The starting design is a nanobody that sits against an acidic stretch of its target, an AMP-dependent synthetase and ligase from Alphaproteobacteria.

The target sequence: MIQIELYTNNQDEYAELFESVFNFKPIEEKPGWRQLRHPTYFDIMLFSPPPDKSGQSEFLLPKPGEGGKGIEVVICVKELANLRDAVIDRGFECSEIRHPPWGGVEFLFKLEEGYLFRVKQPPTFAE

The starting nanobody: QVQLQESGGGLVQPGGSLRLSCAASGTTLDRKKVGWYRQAPGKERELVASIRGRNITKYAESVEGRFTISRDNVKNTLYLQMNSLKPEDTAMYYCRDHFSDSWGQGTQVTVSS

Backbone model:
């Protein structure tokens, strides 16, 4: 099981998105912490680090747009239809839908910190 | 380019009301996460209210029940209705588009007898 942890103060908004749009299930909830699980994708943990008073904390909350550089989380879905609108309806910015030349359909969405997600419906050739 | 312009601030007595407006250009406000922040002298800027998606709203505890955030997608304008104003609501009020991290220039609200 892959577990992905994001540093954020937006736990409630993000948990609601992953639960309602991507069918993640809550595993643990406590102040400043949410853990969600999808049986086939991964776990996502949402962590609010304490303020960094010393400059030596191992947990650094990125400023808006400064997080997630050089990394992309890919969620491969069986059916992409309506997911982009559902993400937009929750207040998140999405790219246009793309149809790659090798088949399939996909779009990107971004969390406030800059964490980038790709939602991809692969071609059905693997069935 | 995103541009945000606040208006509607002013001087008001305690218990009074004001409605702030934030006109947006270079972006559409429909379904985006946008909000109002305020900064009193000597304090850090704090969230007052935000709205996202299909009218999912959040309020600071100090203003809940007194302030209402809304938007008009035809006019591309964000509003903050402020009722039962208190002296502690005195601040410069800013609107913000969260994803572009764009801010307006602010509008002053002063609650004083």
């Amino acid at each position: 099981m892959i577990q992905i942890e994001l540093y954020t103060n937006n736990q409630d908004e993000y948990a609601e998105l992953f639960e309602s749009v991507f069918n993640f299930k809550p595993i643990e909830e406590k102040p400043g912490w949410r853990q969600l699980r999808h049986p086939t994708y991964f776990d996502i943990m949402l962590f609010s680090p304490p303020p960094d008073k010393s400059g030596q904390s191992e947990f650094l909350l990125p400023k808006p747009g400064e997080g997630g550089k050089g990394i992309e989380v890919v969620i491969c879905v069986k059916e992409l239809a309506n997911l982009r609108d559902a993400v937009i309806d929750r207040g998140f910015e999405c790219s246009e839908i793309r149809h790659p030349p090798w088949g399939g359909v996909e779009f990107l969405f971004k969390l406030e910190e800059g964490y980038l997600f790709r939602v991809k419906q692969p071609p059905t050739f693997a069935e | 380019q995103v541009q945000l312009q606040e208006s509607g601030g002013g001087l008001v007595q305690p218990g009074g009301s004001l409605r702030l407006s934030c006109a947006a250009s270079g972006t559409t406000l429909d379904r985006k996460k946008v909000g109002w922040y305020r900064q009193a002298p000597g304090k850090e800027r704090e969230l007052v209210a935000s709205i996202r998606g299909r009218n999912i709203t959040k309020y600071a505890e100090s203003v809940e029940g007194r302030f209402t955030i809304s938007r008009d997608n035809v006019k591309n304008t964000l509003y903050l209705q402020m009722n039962s104003l208190k002296p502690e609501d005195t601040a410069m009020y800013y609107c913000r588009d969260h994803f572009s991290d764009s801010w307006g220039q602010g509008t002053q609200v002063t609650v004083s007898s």

The binder leans heavily on positive charge. Its Arg31 (CDR1) and Arg54 (CDR2) form salt bridges with target Asp89, its Lys33 and Arg52 with target Glu13, and its Lys33 and Arg96 with target Glu112. In CDR3, His98 hydrogen bonds to that same Glu112, while Phe99 rests against target Phe92, Glu93, Leu111 and Glu112. Residues are numbered sequentially along each chain, not by an antibody scheme.

Nothing here is measured in a lab: the structures and all effects on binding are a model's predictions. Each round alters the best design so far, called the parent sequence, and is compared with it.

## Round 1: F99K

Q: What does F99K, a lysine for the CDR3 phenylalanine, do?

A: It ranks far lower and is dropped. The ring of binder Phe99 lies against target Phe92 and Leu111, and with lysine the model cannot place the binder reliably. Even with glutamates nearby, a flexible, charged chain seems a poor substitute for that hydrophobic surface.

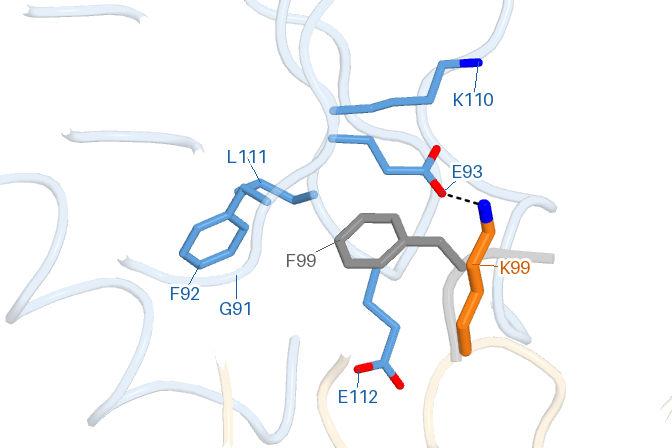
F99K near target Phe92, Glu93, Leu111 and Glu112, with the old side chain gray, the new one orange and target residues blue. The close-ups each come from a single predicted structure, whose polar contacts are dashed; the discussion ignores those that don't recur across predictions.

## Round 2: R31Y/R96W/H98F

Q: How does R31Y/R96W/H98F, which puts neutral aromatics in CDR1 and CDR3, fare?

A: By the model, it is far less likely to bind, so the parent sequence stays. The old side chains supply salt bridges to target Asp89 and Glu112 and a hydrogen bond to Glu112. The variant has no dependable pose. Lost charge pairing is a plausible cause, but no single change can be blamed.

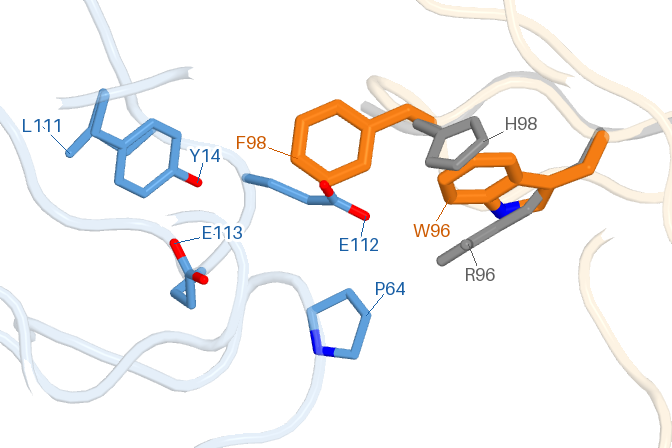
H98F and R96W, superimposed on the earlier pose near target Pro64, Leu111 and Glu112.

## Round 3: R54I

Q: What happens when R54I makes a CDR2 position hydrophobic?

A: The design ranks higher and becomes the parent sequence. Binder Ile54 gives up the salt bridge to target Asp89 but keeps the packing and the backbone-to-backbone hydrogen bond with it. That bridge apparently contributes little, as is common where water competes for charged groups.

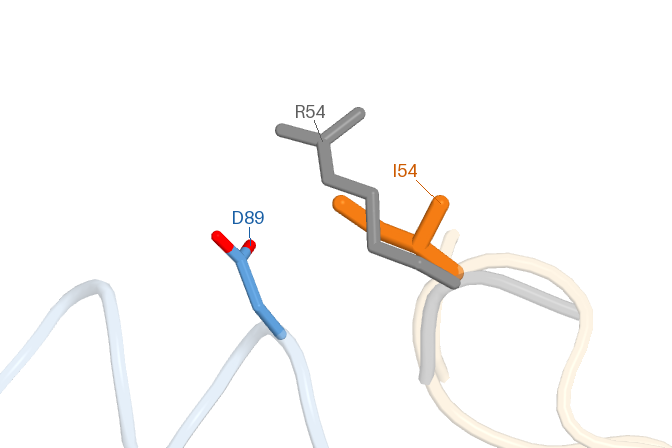
R54I beside target Asp89.

## Round 4: F99W

Q: How does a larger CDR3 ring, F99W, compare?

A: It ranks lower, and Phe99 stays. Binder Trp99 touches and hydrogen bonds to target Glu93, but loses the contacts with target Phe92, Leu111 and Glu112. In this pose, the new hydrogen bond does not seem to repay the lost packing.

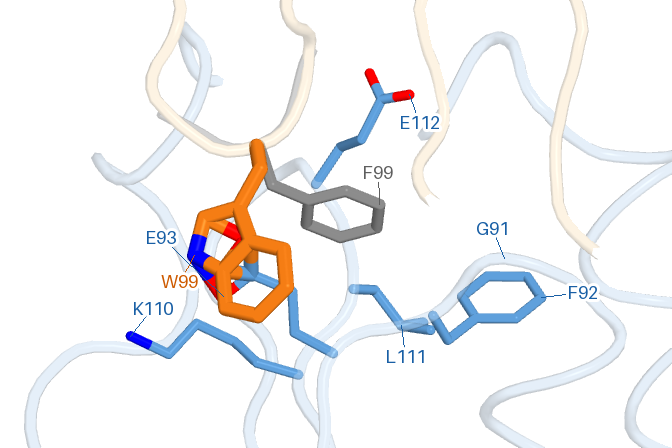
F99W with target Phe92, Glu93, Leu111 and Glu112.

## Round 5: D101I

Q: What comes of removing a negative charge from CDR3 with D101I?

A: The model finds binding less likely, and the change is discarded. Binder Asp101 rests on target Pro64, whereas Ile101 finds no lasting partner. Binder Phe99 also loses touch with target Leu111, which suggests that position 101 helps set the shape of the loop.

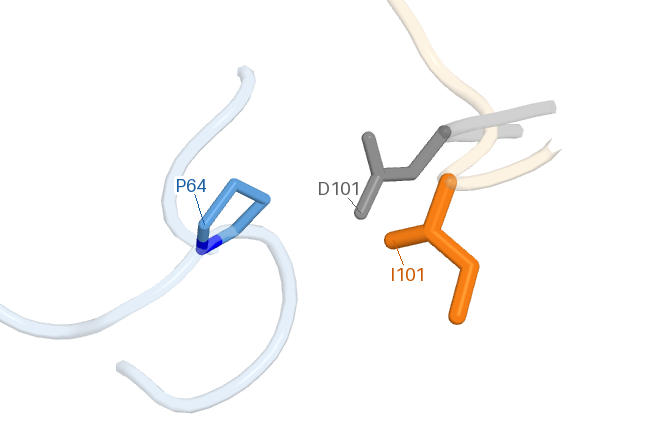
D101I beside target Pro64.

## Round 6: G53M

Q: What if G53M gives the CDR2 glycine a long side chain?

A: The variant ranks far lower and is set aside. Binder Gly53 only grazes target Ile88, Asp89, Arg90 and Gly91, and with methionine no convincing complex emerges. The loop may pass too close to the target to fit a long side chain.

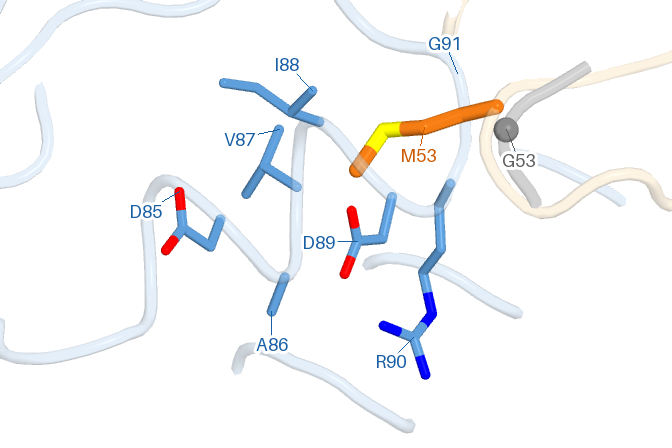
G53M, superimposed on the earlier pose along target Asp85 to Gly91.

## Round 7: R52S/G53R/I56L

Q: Where does R52S/G53R/I56L, which moves an arginine one step along CDR2, land?

A: Far below the parent sequence, which is retained. Binder Arg52 pairs with target Glu13 and hydrogen bonds to the backbone of target Arg90, against which binder Ile56 also lies. The variant's placement is uncertain. Losing Arg52 and crowding position 53 could both matter, but the three changes cannot be separated.

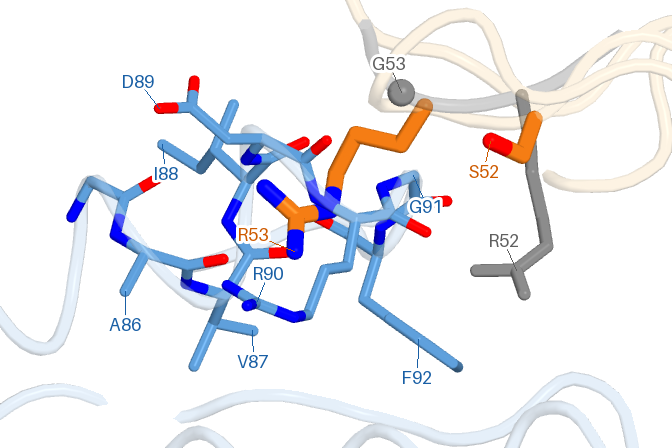
G53R and R52S, superimposed on the earlier pose along target Asp85 to Phe92.

## Round 8: G53H

Q: How does G53H, a polar ring in CDR2, do?

A: Predicted binding is far less likely, so Gly53 remains. The light contact with target Ile88 through Gly91 again gives way to an unreliable pose. Histidine and methionine differ chemically yet share an outcome, pointing to protruding bulk as the likely problem.

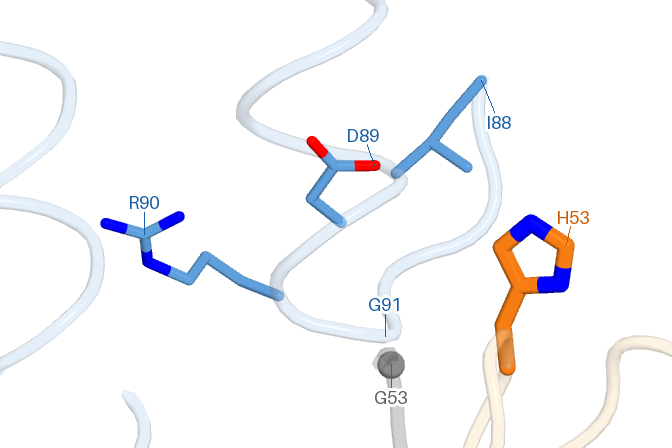
G53H near target Ile88, Asp89, Arg90 and Gly91.

## Round 9: K33N/R52Y/F99N

Q: What is the effect of K33N/R52Y/F99N, one change in each CDR?

A: It ranks far lower and goes no further. Together these changes remove salt bridges to target Glu13 and Glu112 and the ring that covers target Phe92 and Leu111. The model settles on no clear pose, and the share of each loss is unknown.

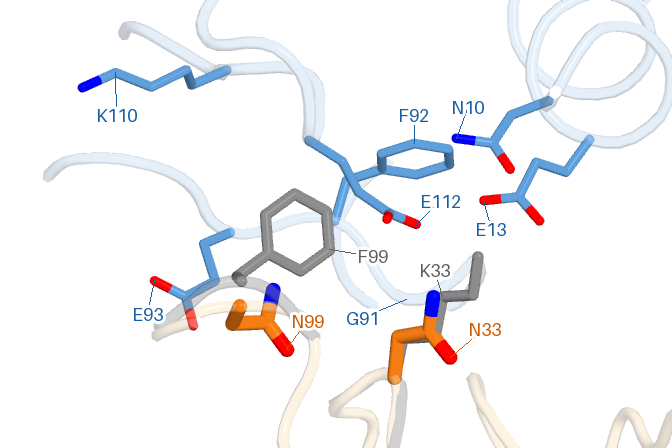
F99N and K33N, superimposed on the earlier pose near target Glu13, Phe92, Glu93 and Glu112.

## Round 10: K33R

Q: Does K33R, one positive CDR1 side chain for another, shift the ranking?

A: Yes, lower, and Lys33 stays. Binder Arg33 keeps the bridges to target Glu13 and Glu112 and adds a hydrogen bond to target Asn10. Meanwhile, binder Arg52 switches from target Glu13 to Glu16, and binder Lys58 picks up Glu13. The rearrangement may cost more than the added bond returns.

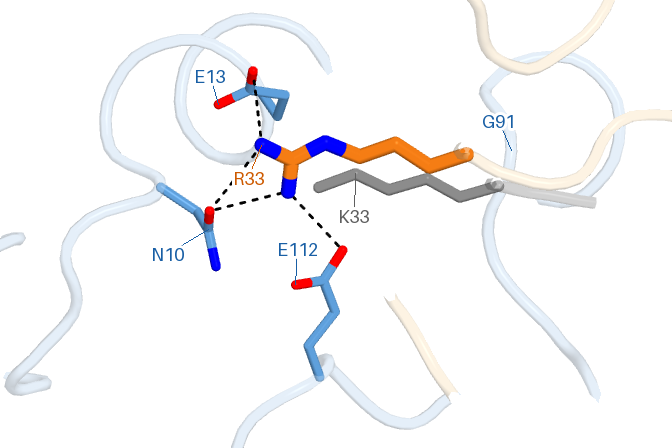
K33R with target Asn10, Glu13 and Glu112.

## Round 11: K33N/G53P/F99W

Q: What is the effect of K33N/G53P/F99W, again one change in each CDR?

A: It ranks far higher and becomes the parent sequence. The binder shifts its pose. Its Trp99 now lies across target Glu93, Cys94, Ser95 and the strand residues Leu108, Phe109 and Lys110, with a backbone hydrogen bond to Lys110. Binder Pro53 nestles against target Gly91, Phe92 and Glu93. Binder Asn33 trades lysine's salt bridges for a backbone hydrogen bond to target Glu93 and a hydrogen bond to Glu112.

Elsewhere, binder Lys32 meets target Glu93, framework Glu44 pairs with target Lys63, and binder Arg31 leaves target Asp89 to sit near Arg84. Since F99W alone ranks lower, the changes probably cooperate: compact, rigid proline may shape CDR2 for a pose that offers tryptophan a broader surface.

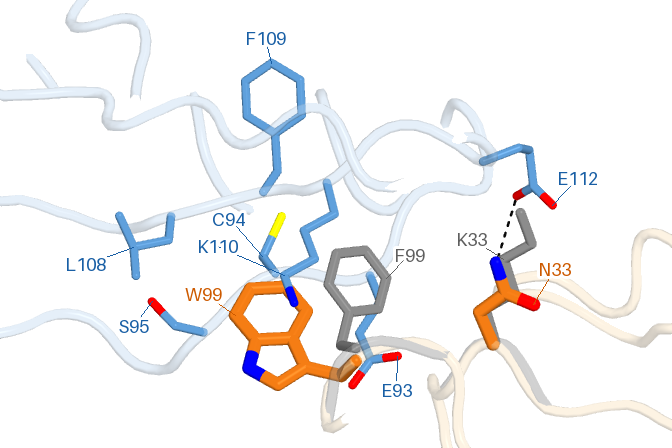
F99W and K33N, with the two binders superimposed, near target Glu93 to Ser95, Leu108 to Lys110 and Glu112.

## Round 12: H98R

Q: What does H98R, an added positive charge in CDR3, do?

A: The variant is less likely to bind, by the model, and is not kept. Binder His98 lies against target Lys110 and Glu112 and hydrogen bonds to the Glu112 backbone, while Arg98 offers only a salt bridge to Glu112. Binder Glu44 also loses target Lys63, and binder Arg52 its packing on Glu112. The new charge pair seems too little compensation.

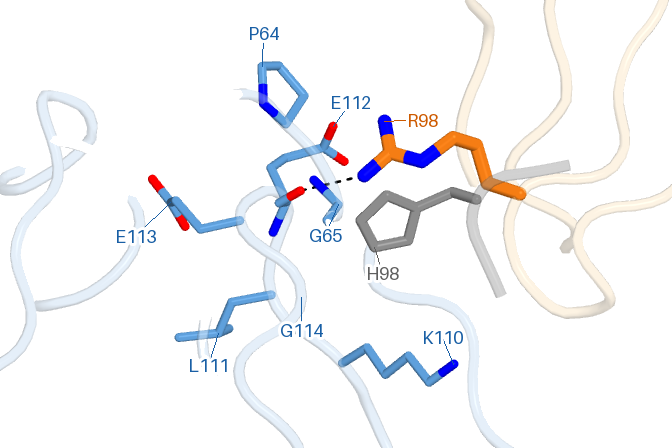
H98R near target Pro64, Lys110 and Glu112.

## Round 13: H98Y

Q: And H98Y, a tyrosine at the same position?

A: This ranks higher and is carried forward. Binder Tyr98 leaves target Lys110 and Glu112 to lie on Pro64, a favorable kind of partner for an aromatic ring. Binder Lys58 now packs and forms a salt bridge with Glu112, and binder Arg96 hydrogen bonds to the Pro64 backbone. The gain may come from this whole redistribution.

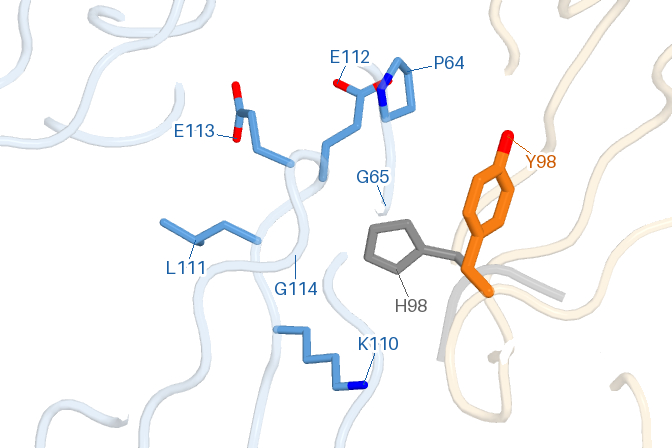
H98Y near target Pro64, Lys110 and Glu112.

## Round 14: K32R

Q: How does the conservative CDR1 change K32R fare?

A: It ranks lower, leaving Lys32 in place. Both side chains form a salt bridge with target Glu93, but only lysine also packs against it. New contacts from binder Asn33 to Glu93 and binder Tyr98 to target Gly65 do not make up the difference, so shape seems to count alongside charge.

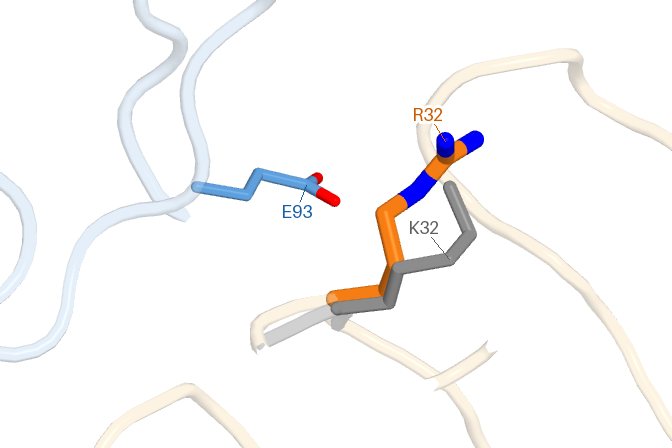
K32R beside target Glu93.

## Round 15: R31L

Q: What happens when R31L takes a positive charge out of CDR1?

A: The ranking is essentially unchanged, and the parent sequence keeps Arg31. Leucine preserves the contact with target Ile88 and removes the like-charge approach to target Arg84, while binder Tyr98 gains a touch on target Gly65. Any repulsion between the arginines is presumably mild.

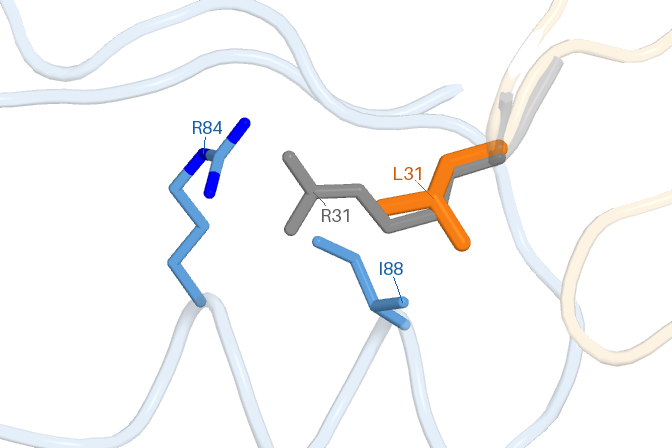
R31L with target Arg84 and Ile88.

## Round 16: N33G

Q: What follows from removing a CDR1 side chain with N33G?

A: The model rates binding far less likely, so Asn33 stays. By now this binder residue's only steady contact is a backbone hydrogen bond to target Glu93, and glycine keeps it. The contacts do not explain the drop, though a more flexible loop is one possibility.

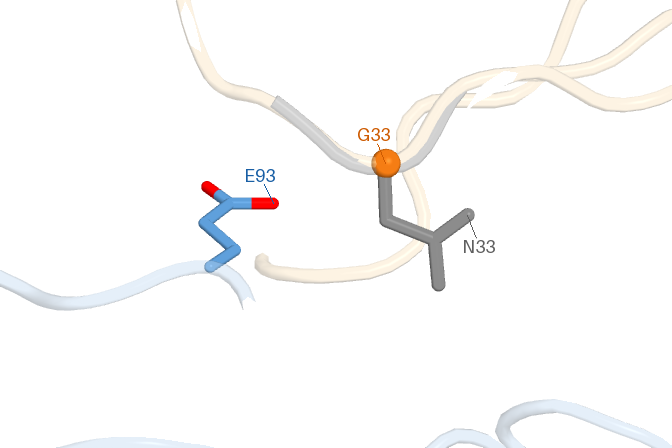
N33G beside target Glu93.

## Round 17: P53G

Q: What if P53G restores the original glycine in CDR2?

A: The design ranks far lower, and proline is retained. Packing across target Gly91, Phe92 and Glu93 dwindles to a brush with Gly91. Binder Arg31 and Ile54 lose their packing too, despite new contacts for binder Tyr37 and Arg52. This isolates Pro53 as important in this setting, probably for both its surface and its rigidity.

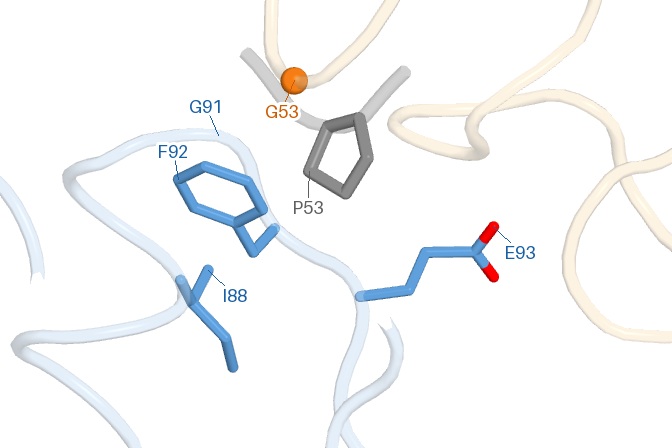
P53G near target Ile88, Gly91, Phe92 and Glu93.

## Round 18: I54R

Q: What if I54R restores the original arginine next door?

A: The two rank about level, and Ile54 stays. Binder Arg54 still rests on target Asp89, without a salt bridge, and loses isoleucine's contact with target Gly91. The advantage of isoleucine in round 3 appears to depend on the earlier pose.

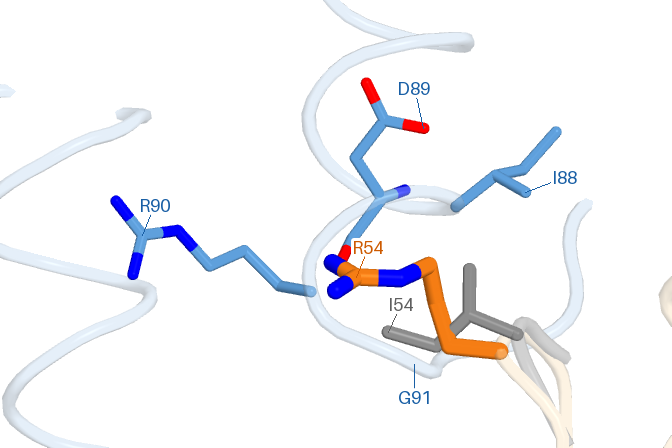
I54R near target Asp89 and Gly91.

## What this target wants

The best design comes from round 13. It carries K33N/G53P/R54I/H98Y/F99W, ranks far higher than the start and has a confidently predicted interface.

Its sequence: QVQLQESGGGLVQPGGSLRLSCAASGTTLDRKNVGWYRQAPGKERELVASIRPINITKYAESVEGRFTISRDNVKNTLYLQMNSLKPEDTAMYYCRDYWSDSWGQGTQVTVSS

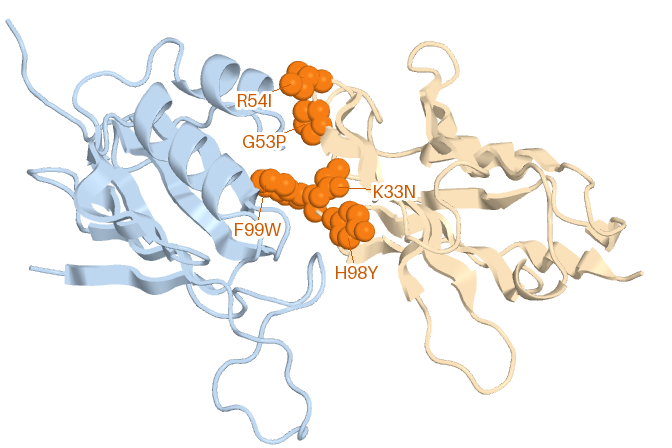
The whole final complex, with the target pale blue, the binder pale orange and side chains that differ from the start as orange spheres.

The predictions favor a binder that fits closely around target Glu93 and its neighbors. Binder Pro53 covers target Gly91 to Glu93, Asn33 and Lys32 engage Glu93 itself, and Trp99 spreads from there onto the target's Leu108 to Lys110 strand. Tryptophan is favored only in the company of Asn33 and Pro53. At binder position 98, a tyrosine resting on target Pro64 is preferred to histidine or arginine.

Charge pairs surround this core: binder Arg52, Lys58, Arg96 and Glu44 meet target Glu13, Glu112, Glu66 and Lys63, respectively, though none is tested alone. In the final pose, binder positions 31 and 54 accept either arginine or the aliphatic residue tried.

The predictions disfavor long or bulky side chains at binder position 53, glycine in place of Asn33 or Pro53, and loss of the aromatic ring at 99. Nor does this acidic surface simply reward arginine, which ranks lower at 32, 33 and 98 even while forming salt bridges. The model favors charge where it comes with a close fit.